# Editing a minibinder against a Thermotoga rubrerythrin-domain protein

The target is a rubrerythrin diiron-binding domain-containing protein from Thermotoga, or possibly one domain of it: MKVSDILTVAIRLEEEGERFYRELSEHFNGEIKKTFLELADQERIHAEIFRKMSDQENWDEVDSYLAGYAFYEVFPDTSEILRRKDLTLKEVLDIAISVEKDSIILYYELKDGLVNSDAQKTVKKIIDQEKEHLRKLLEMKREST

The starting design is a 75-residue minibinder: SRREKRLKRLALLMIEVVRKYFGEKAEKDVQEILKLAEKLDFTGVQHILAGYFRHISPEDEPAFLIFDRFAELKQ

Structure prediction before any mutation:
């Protein structure tokens, strides 16, 4: 998978993530709603960062065999579950946790393909932020009976 | 080196996780991971393992932590 292909997947993942969290916020109230809106805003910022990187970097080809596979399985189709009136926090948190883990794995692969040290540091910072998202989601899951 | 020995150890731990979740169908890839680790090609090891670890249960925090530790140390 080329670095440019990974970066394209990363942009789409962050865009889908923003949409997902923003839609989730409509199903909950109070502190849970606020948390999902904050996550949505951070995903939007990450997408903007990755788009700028896409415009500024020259990319060398790497491995391509898994790119299509990873892209189509990264963000599940959530349209049906989000239409449910009886949606539970536990159900959506499992989806969110899975997506955050996939993002971290993908972004390690992206970082390995970058040659620009400033770009590497930017991706590292995003990875650390995604780990914070994961920790928060896991905490929310433990607190939900 | 010490770093390389630790990376090999983490790779072996991840192989055990892969075997736990995927069994016999992963054995061809397990043999390739072992071959890559002997060549000190840890980027190649991570590439194969990333594909498997994406499919492991979100609730298996120890499995994810092993992958994260490997990826951090490899850098």
């Amino acid at each position: 998978m080329k670095v440019s292909d990974i970066l394209t997947v990363a942009i789409r993942l962050e865009e889908e993530g923003e949409r997902f969290y923003r839609e989730l916020s409509e199903h909950f109230n109070g502190e849970i709603k606020k948390t999902f809106l904050e996550l949505a805003d951070q995903e939007r910022i990450h997408a903007e960062i990755f788009r700028k990187m896409s415009d500024q970097e020259n990319w060398d080809e790497v491995d391509s065999y898994l790119a299509g596979y990873a892209f189509y399985e990264v963000f599940p189709d959530t349209s049906e579950i989000l239409r449910r009136k009886d949606l539970t926090l536990k159900e959506v948190l499992d989806i969110a946790i899975s997506v955050e883990k996939d993002s971290i794995i993908l972004y390690y692969e992206l970082k390995d393909g970058l040659v620009n040290s400033d770009a590497q540091k930017t991706v590292k910072k995003i990875i650390d932020q995604e780990k914070e998202h994961l920790r928060k989601l896991l905490e929310m899951k433990r607190e939900s009976t | 080196s010490r770093r390389e020995k630790r990376l090999k150890r983490l790779a072996l731990l991840m192989i055990e996780v892969v075997r736990k979740y995927f069994g016999e169908k992963a054995e061809k890839d397990v043999q390739e991971i072992l071959k890559l680790a002997e060549k000190l090609d840890f980027t190649g090891v991570q590439h194969i393992l990333a594909g498997y670890f994406r499919h492991i249960s979100p609730e298996d925090e120890p499995a994810f932590l092993i992958f994260d530790r490997f990826a951090e140390l490899k850098q």

The site is a largely helical surface where target Ile104, Ile105, Tyr108 and Leu134 lie among charged residues, beside a loop carrying Tyr69. The binder meets it with helices 3 and 4. All structures and outcomes here are computational predictions, not assay results. Each trial edits the best design so far, called the parent.

## Trial 1: G51K

If the binder takes on G51K, its engagement with the target is predicted to be severely impaired. Gly51, in binder helix 3, has no stable target contact, and the variant cannot be placed reliably. A long, charged lysine may not fit where glycine leaves space. The parent stays.

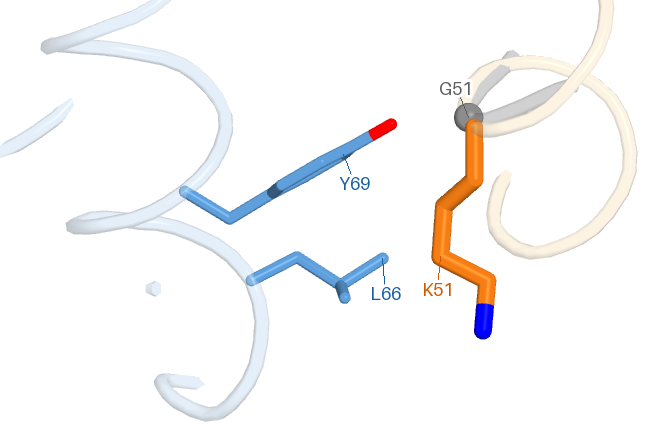
G51K is overlaid on the parent's pose near target Leu66 and Tyr69, with the old residue gray, the new one orange and target residues blue. The close-ups each come from a single predicted structure, whose polar contacts are dashed; only those that persist from model to model count as bonds in the text.

## Trial 2: F64W+F67D

Per the model, binding after F64W+F67D moves sharply downward. In the parent's helix 4, Phe64 rests against target Lys101, Ile104 and Leu134, and Phe67 against target Ile105. The variant has no dependable pose and is dropped. Tryptophan may crowd this patch, or aspartate may bury a charge there.

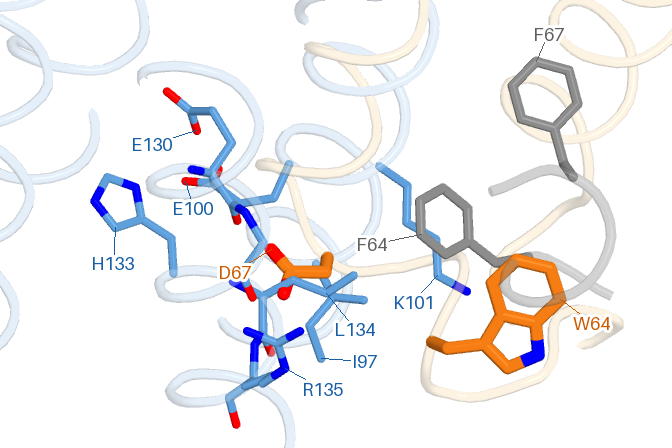
F64W+F67D is overlaid on the parent's pose near target Lys101, Lys131 and Leu134.

## Trial 3: E72Q+Q75M

Set against the parent, E72Q+Q75M is far inferior in predicted binding. Binder Glu72, in helix 4, hydrogen-bonds to target Tyr108 and forms salt bridges with Lys124 and Lys131, while the binder's terminal Gln75 hydrogen-bonds to target Lys111. Losing either the charge at 72 or the amide at 75 could explain the variant's uncertain placement. Neither edit is kept.

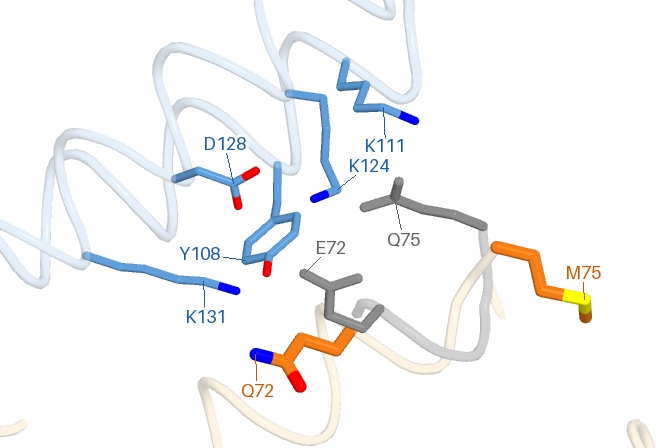
E72Q+Q75M is overlaid on the parent's pose near target Tyr108, Lys111, Lys124 and Lys131.

## Trial 4: E61D+E72K

After E61D+E72K, the computed affinity is much lower. Glu61, in binder helix 4, touches target Leu138 and pairs with Arg142. Aspartate shortens that reach, while lysine at 72 would face the target's own lysines. Either could be responsible, and no clear pose emerges. The parent stands.

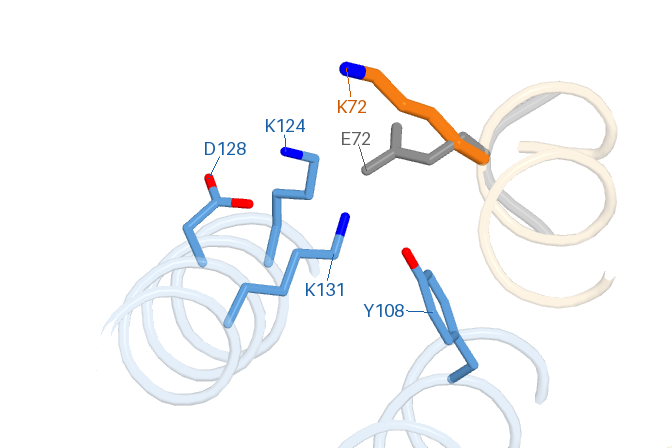
E72K is overlaid on the parent's pose near target Lys124, Asp128 and Lys131.

## Trial 5: E72N

If the binder takes on E72N, its engagement is expected to be greatly impaired. Asparagine is shorter than glutamate and neutral, and the variant finds no settled position. This single edit suggests that reaching target Lys124 and Lys131 outweighs any repulsion from nearby Asp128. The binder keeps Glu72.

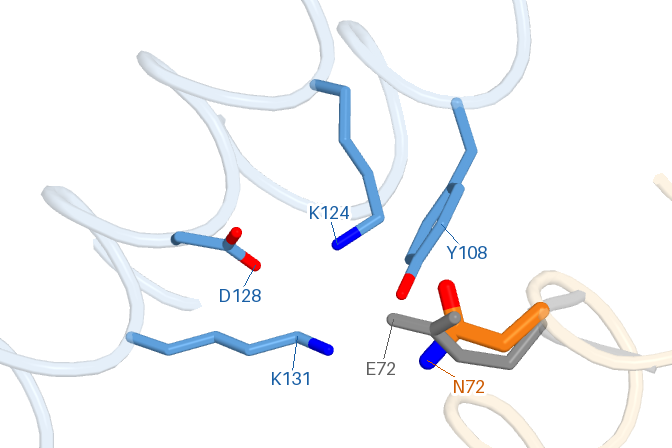
E72N is overlaid on the parent's pose near target Tyr108, Lys124 and Lys131.

## Trial 6: H55Y+E61H

Modelled binding after H55Y+E61H moves downward. His55, in binder helix 3, has no lasting target contact. At 61, a mostly neutral histidine is probably a poorer partner than glutamate for target Arg142. The pose is uncertain and the edits' effects cannot be separated, and both are discarded.

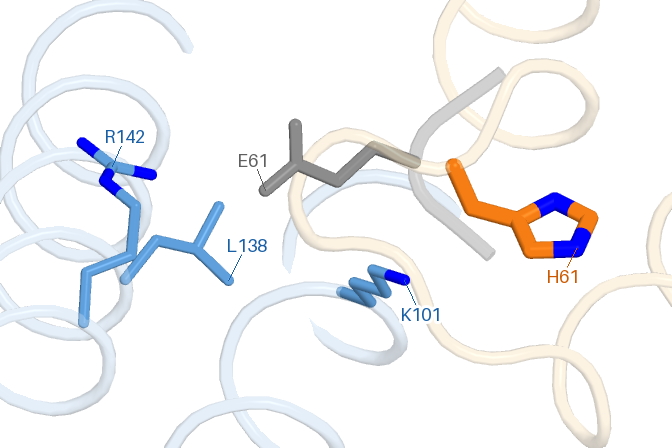
E61H is overlaid on the parent's pose near target Lys101, Leu138 and Arg142.

## Trial 7: R54H+E72W

The R54H+E72W variant is compared with the parent, and its computed binding is far inferior. Arg54, in binder helix 3, hydrogen-bonds to the backbone of target Ala70, which histidine may not reach. Tryptophan replaces the acid at 72 with uncharged bulk. Either change could account for the unresolved pose, and neither is retained.

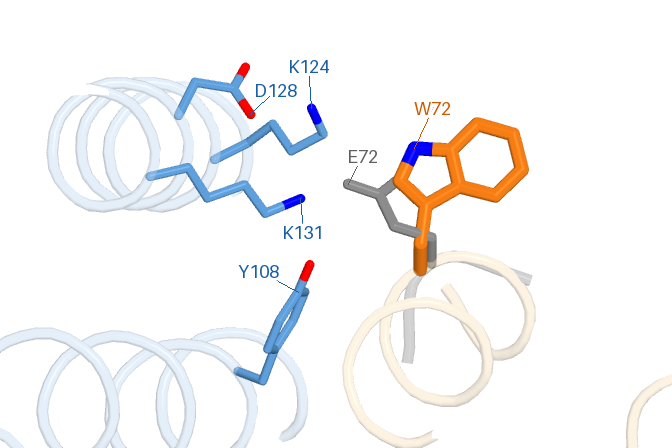
E72W is overlaid on the parent's pose near target Tyr108, Lys124 and Lys131.

## Trial 8: E61V

After E61V, the predicted affinity is much lower. Valine could in principle suit target Leu138, but it cannot form glutamate's salt bridge with Arg142, and the variant lacks a reliable placement. Length and polarity appear to matter here. The parent is unchanged.

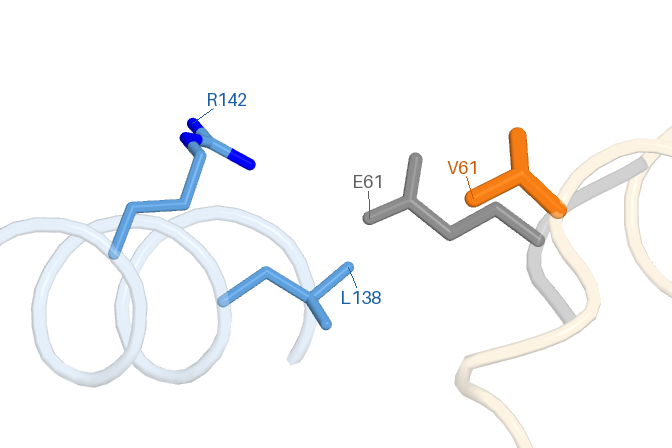
E61V is overlaid on the parent's pose near target Leu138 and Arg142.

## Trial 9: F64Y+E72G

If the binder takes on F64Y+E72G, its engagement is predicted to be impaired. Tyrosine brings a hydroxyl toward target Ile104 and Leu134, and glycine removes the acid serving target Lys124 and Lys131. With no trustworthy pose, the contacts cannot explain why the loss is milder than for E72N. The parent remains.

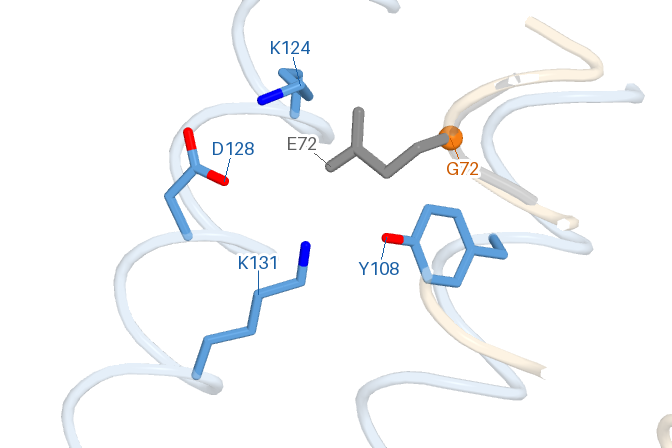
E72G is overlaid on the parent's pose near target Tyr108, Lys124 and Lys131.

## Trial 10: S57A+P58K

Per the model, binding after S57A+P58K moves sharply upward. At the end of the parent's helix 3, Ser57 has no persistent contact and Pro58 lies against target Ile97 and Ser98. In the variant, the backbone of Ala57 hydrogen-bonds to target Lys101, while Lys58 only grazes target Ser98.

The binder also shifts, so that its Glu61 pairs with target Lys101 and its Phe64 gains contact with target Ile105. Alanine and lysine generally suit helices better than serine and proline, so a local backbone adjustment may reseat the interface. Neither edit can be credited alone, and both pass into the new parent.

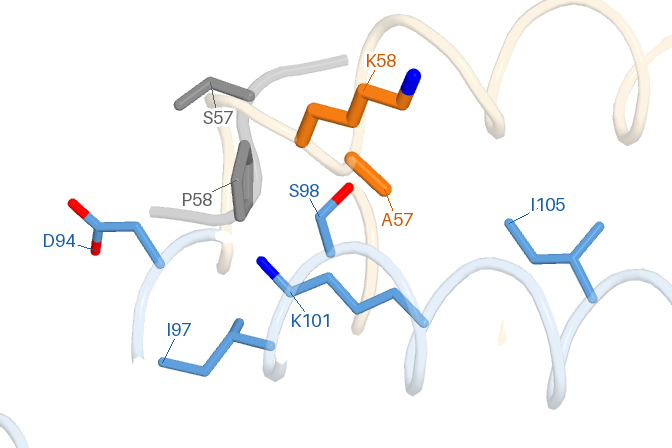
S57A+P58K is shown with target Ile97, Ser98 and Lys101.

## Trial 11: R54V

Set against the new parent, R54V is inferior in predicted binding. Binder Arg54 now lies against target Tyr69, Asp102 and Ile105, forms a salt bridge with Asp102 and hydrogen-bonds to the Glu73 backbone. Valine keeps only the packing with Tyr69 and Ile105. Binder Lys58 takes over the pairing with target Asp102, apparently without making up the loss. The binder retains Arg54.

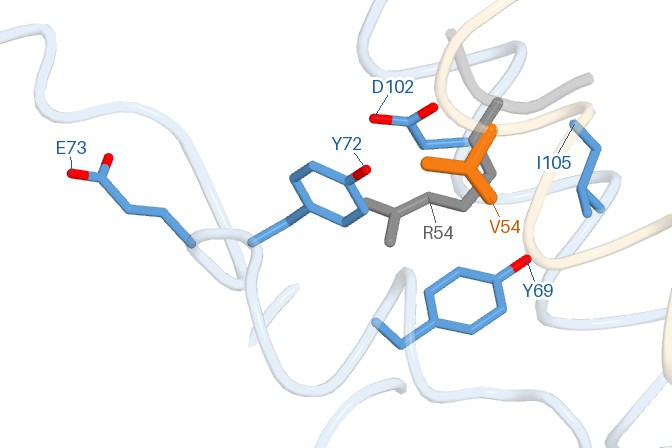
R54V is shown with target Tyr69, Glu73, Asp102 and Ile105.

## Trial 12: D68M

After D68M, the modelled affinity is much lower. Asp68, in binder helix 4, hydrogen-bonds to target Tyr108 and forms a salt bridge with Lys131, whereas methionine holds no consistent contact. The binder moves, and its Arg54 loses target Asp102 and Glu73. The aspartate therefore seems to anchor the wider pose, and it stays.

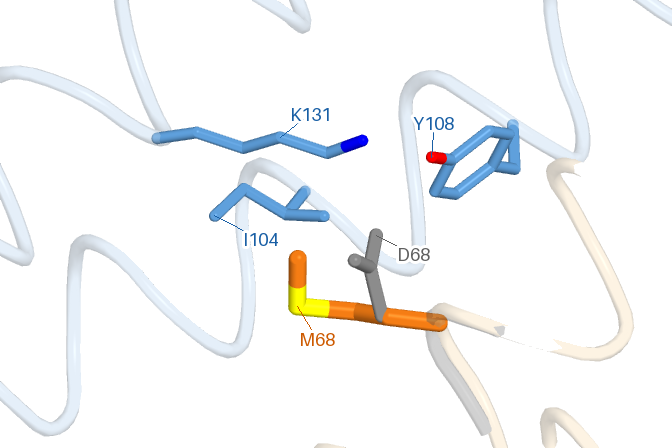
D68M is shown with target Ile104, Tyr108 and Lys131.

## Trial 13: E61Q

If the binder takes on E61Q, its engagement is predicted to be enhanced. The salt bridge from binder Glu61 to target Lys101 becomes a hydrogen bond. Unlike the aspartate, histidine and valine tried on the starting design, glutamine keeps both glutamate's length and a polar tip. Its neutral amide may also cost less to strip of water. This variant becomes the parent.

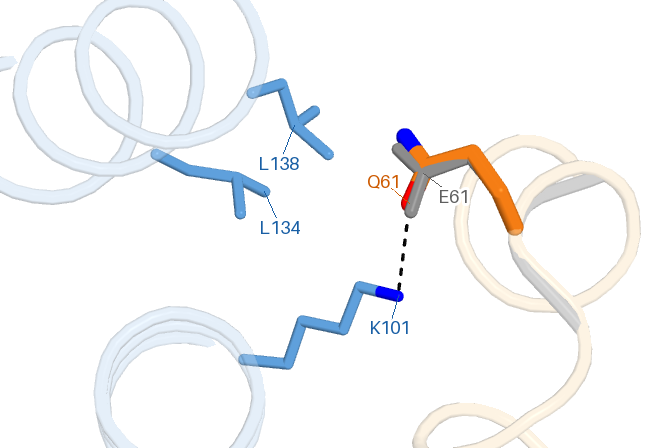
E61Q is shown with target Lys101, Leu134 and Leu138.

## Trial 14: D60N

Computed binding after D60N moves steeply downward. Asp60 lies in the loop between binder helices 3 and 4 and has no regular target partner, so contacts do not explain the loss of a clear pose. Its charge may stabilize the turn. The edit is dropped.

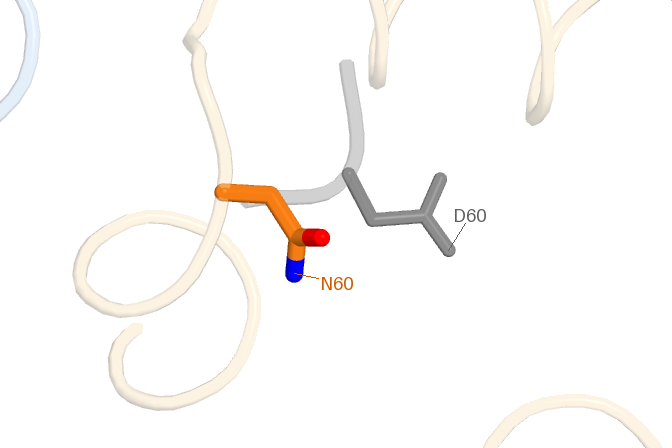
D60N is overlaid on the parent's pose, with no target residue close enough to draw.

## Trial 15: G51K

The G51K variant is set against the current parent, and its predicted binding is far inferior. Binder Gly51 still has no stable contact, and lysine again leaves the placement unresolved. The same result in different parents strengthens the inference that space is limited here. Glycine stays.

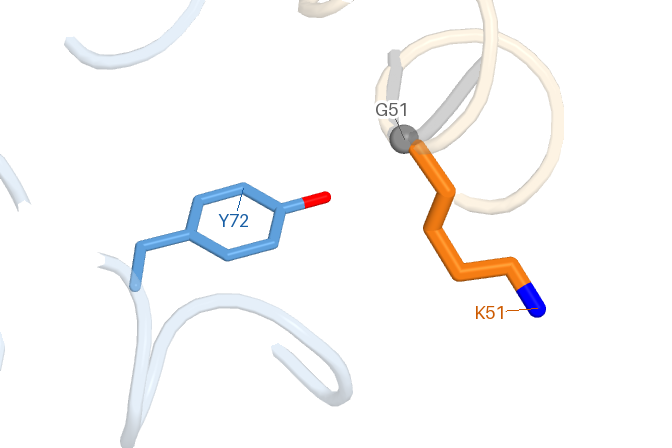
G51K is overlaid on the parent's pose near target Tyr72.

## Trial 16: D41N

After D41N, the expected affinity is much lower. Asp41, in the binder loop before helix 3, makes no sustained target contact, and the variant has no convincing pose. Contacts offer no explanation, though the acid might support the start of the helix. The edit is not kept.

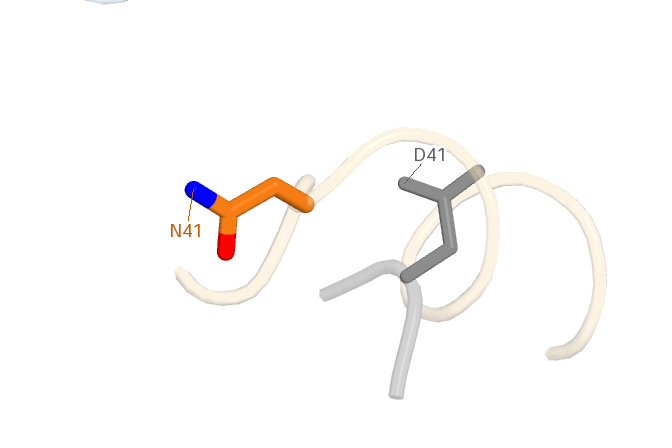
D41N is overlaid on the parent's pose, with no target residue close enough to draw.

## What this target wants from a binder

The best design carries S57A+P58K+E61Q and is predicted to bind far better than the start: SRREKRLKRLALLMIEVVRKYFGEKAEKDVQEILKLAEKLDFTGVQHILAGYFRHIAKEDQPAFLIFDRFAELKQ

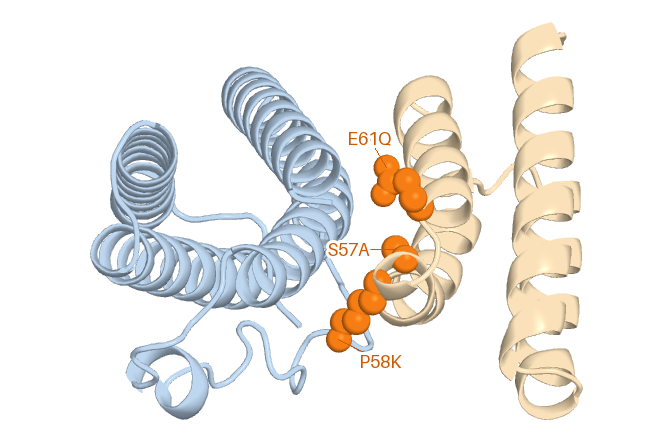
The final complex shows the target in pale blue and the binder in pale orange, with side chains changed from the start as orange spheres.

The predictions favor a nonpolar center, with binder Phe64 and Phe67 over the patch around target Ile105, bordered by matched polar groups. They favor acids at binder positions 68 and 72 for target Tyr108 and the nearby lysines, arginine at 54 for target Asp102, and the binder's Ala57 and Lys58 together, with Gln61 reaching target Lys101. Binder Gln46, His47 and Lys74 supply polar partners for target Glu109 and Asp112, although no trial tests them.

The predictions disfavor lysine at binder position 51, valine at 61 and removal of the acid at 68 or 72. They also disfavor neutralizing the binder's loop residues Asp41 and Asp60, even though neither holds a contact with the target.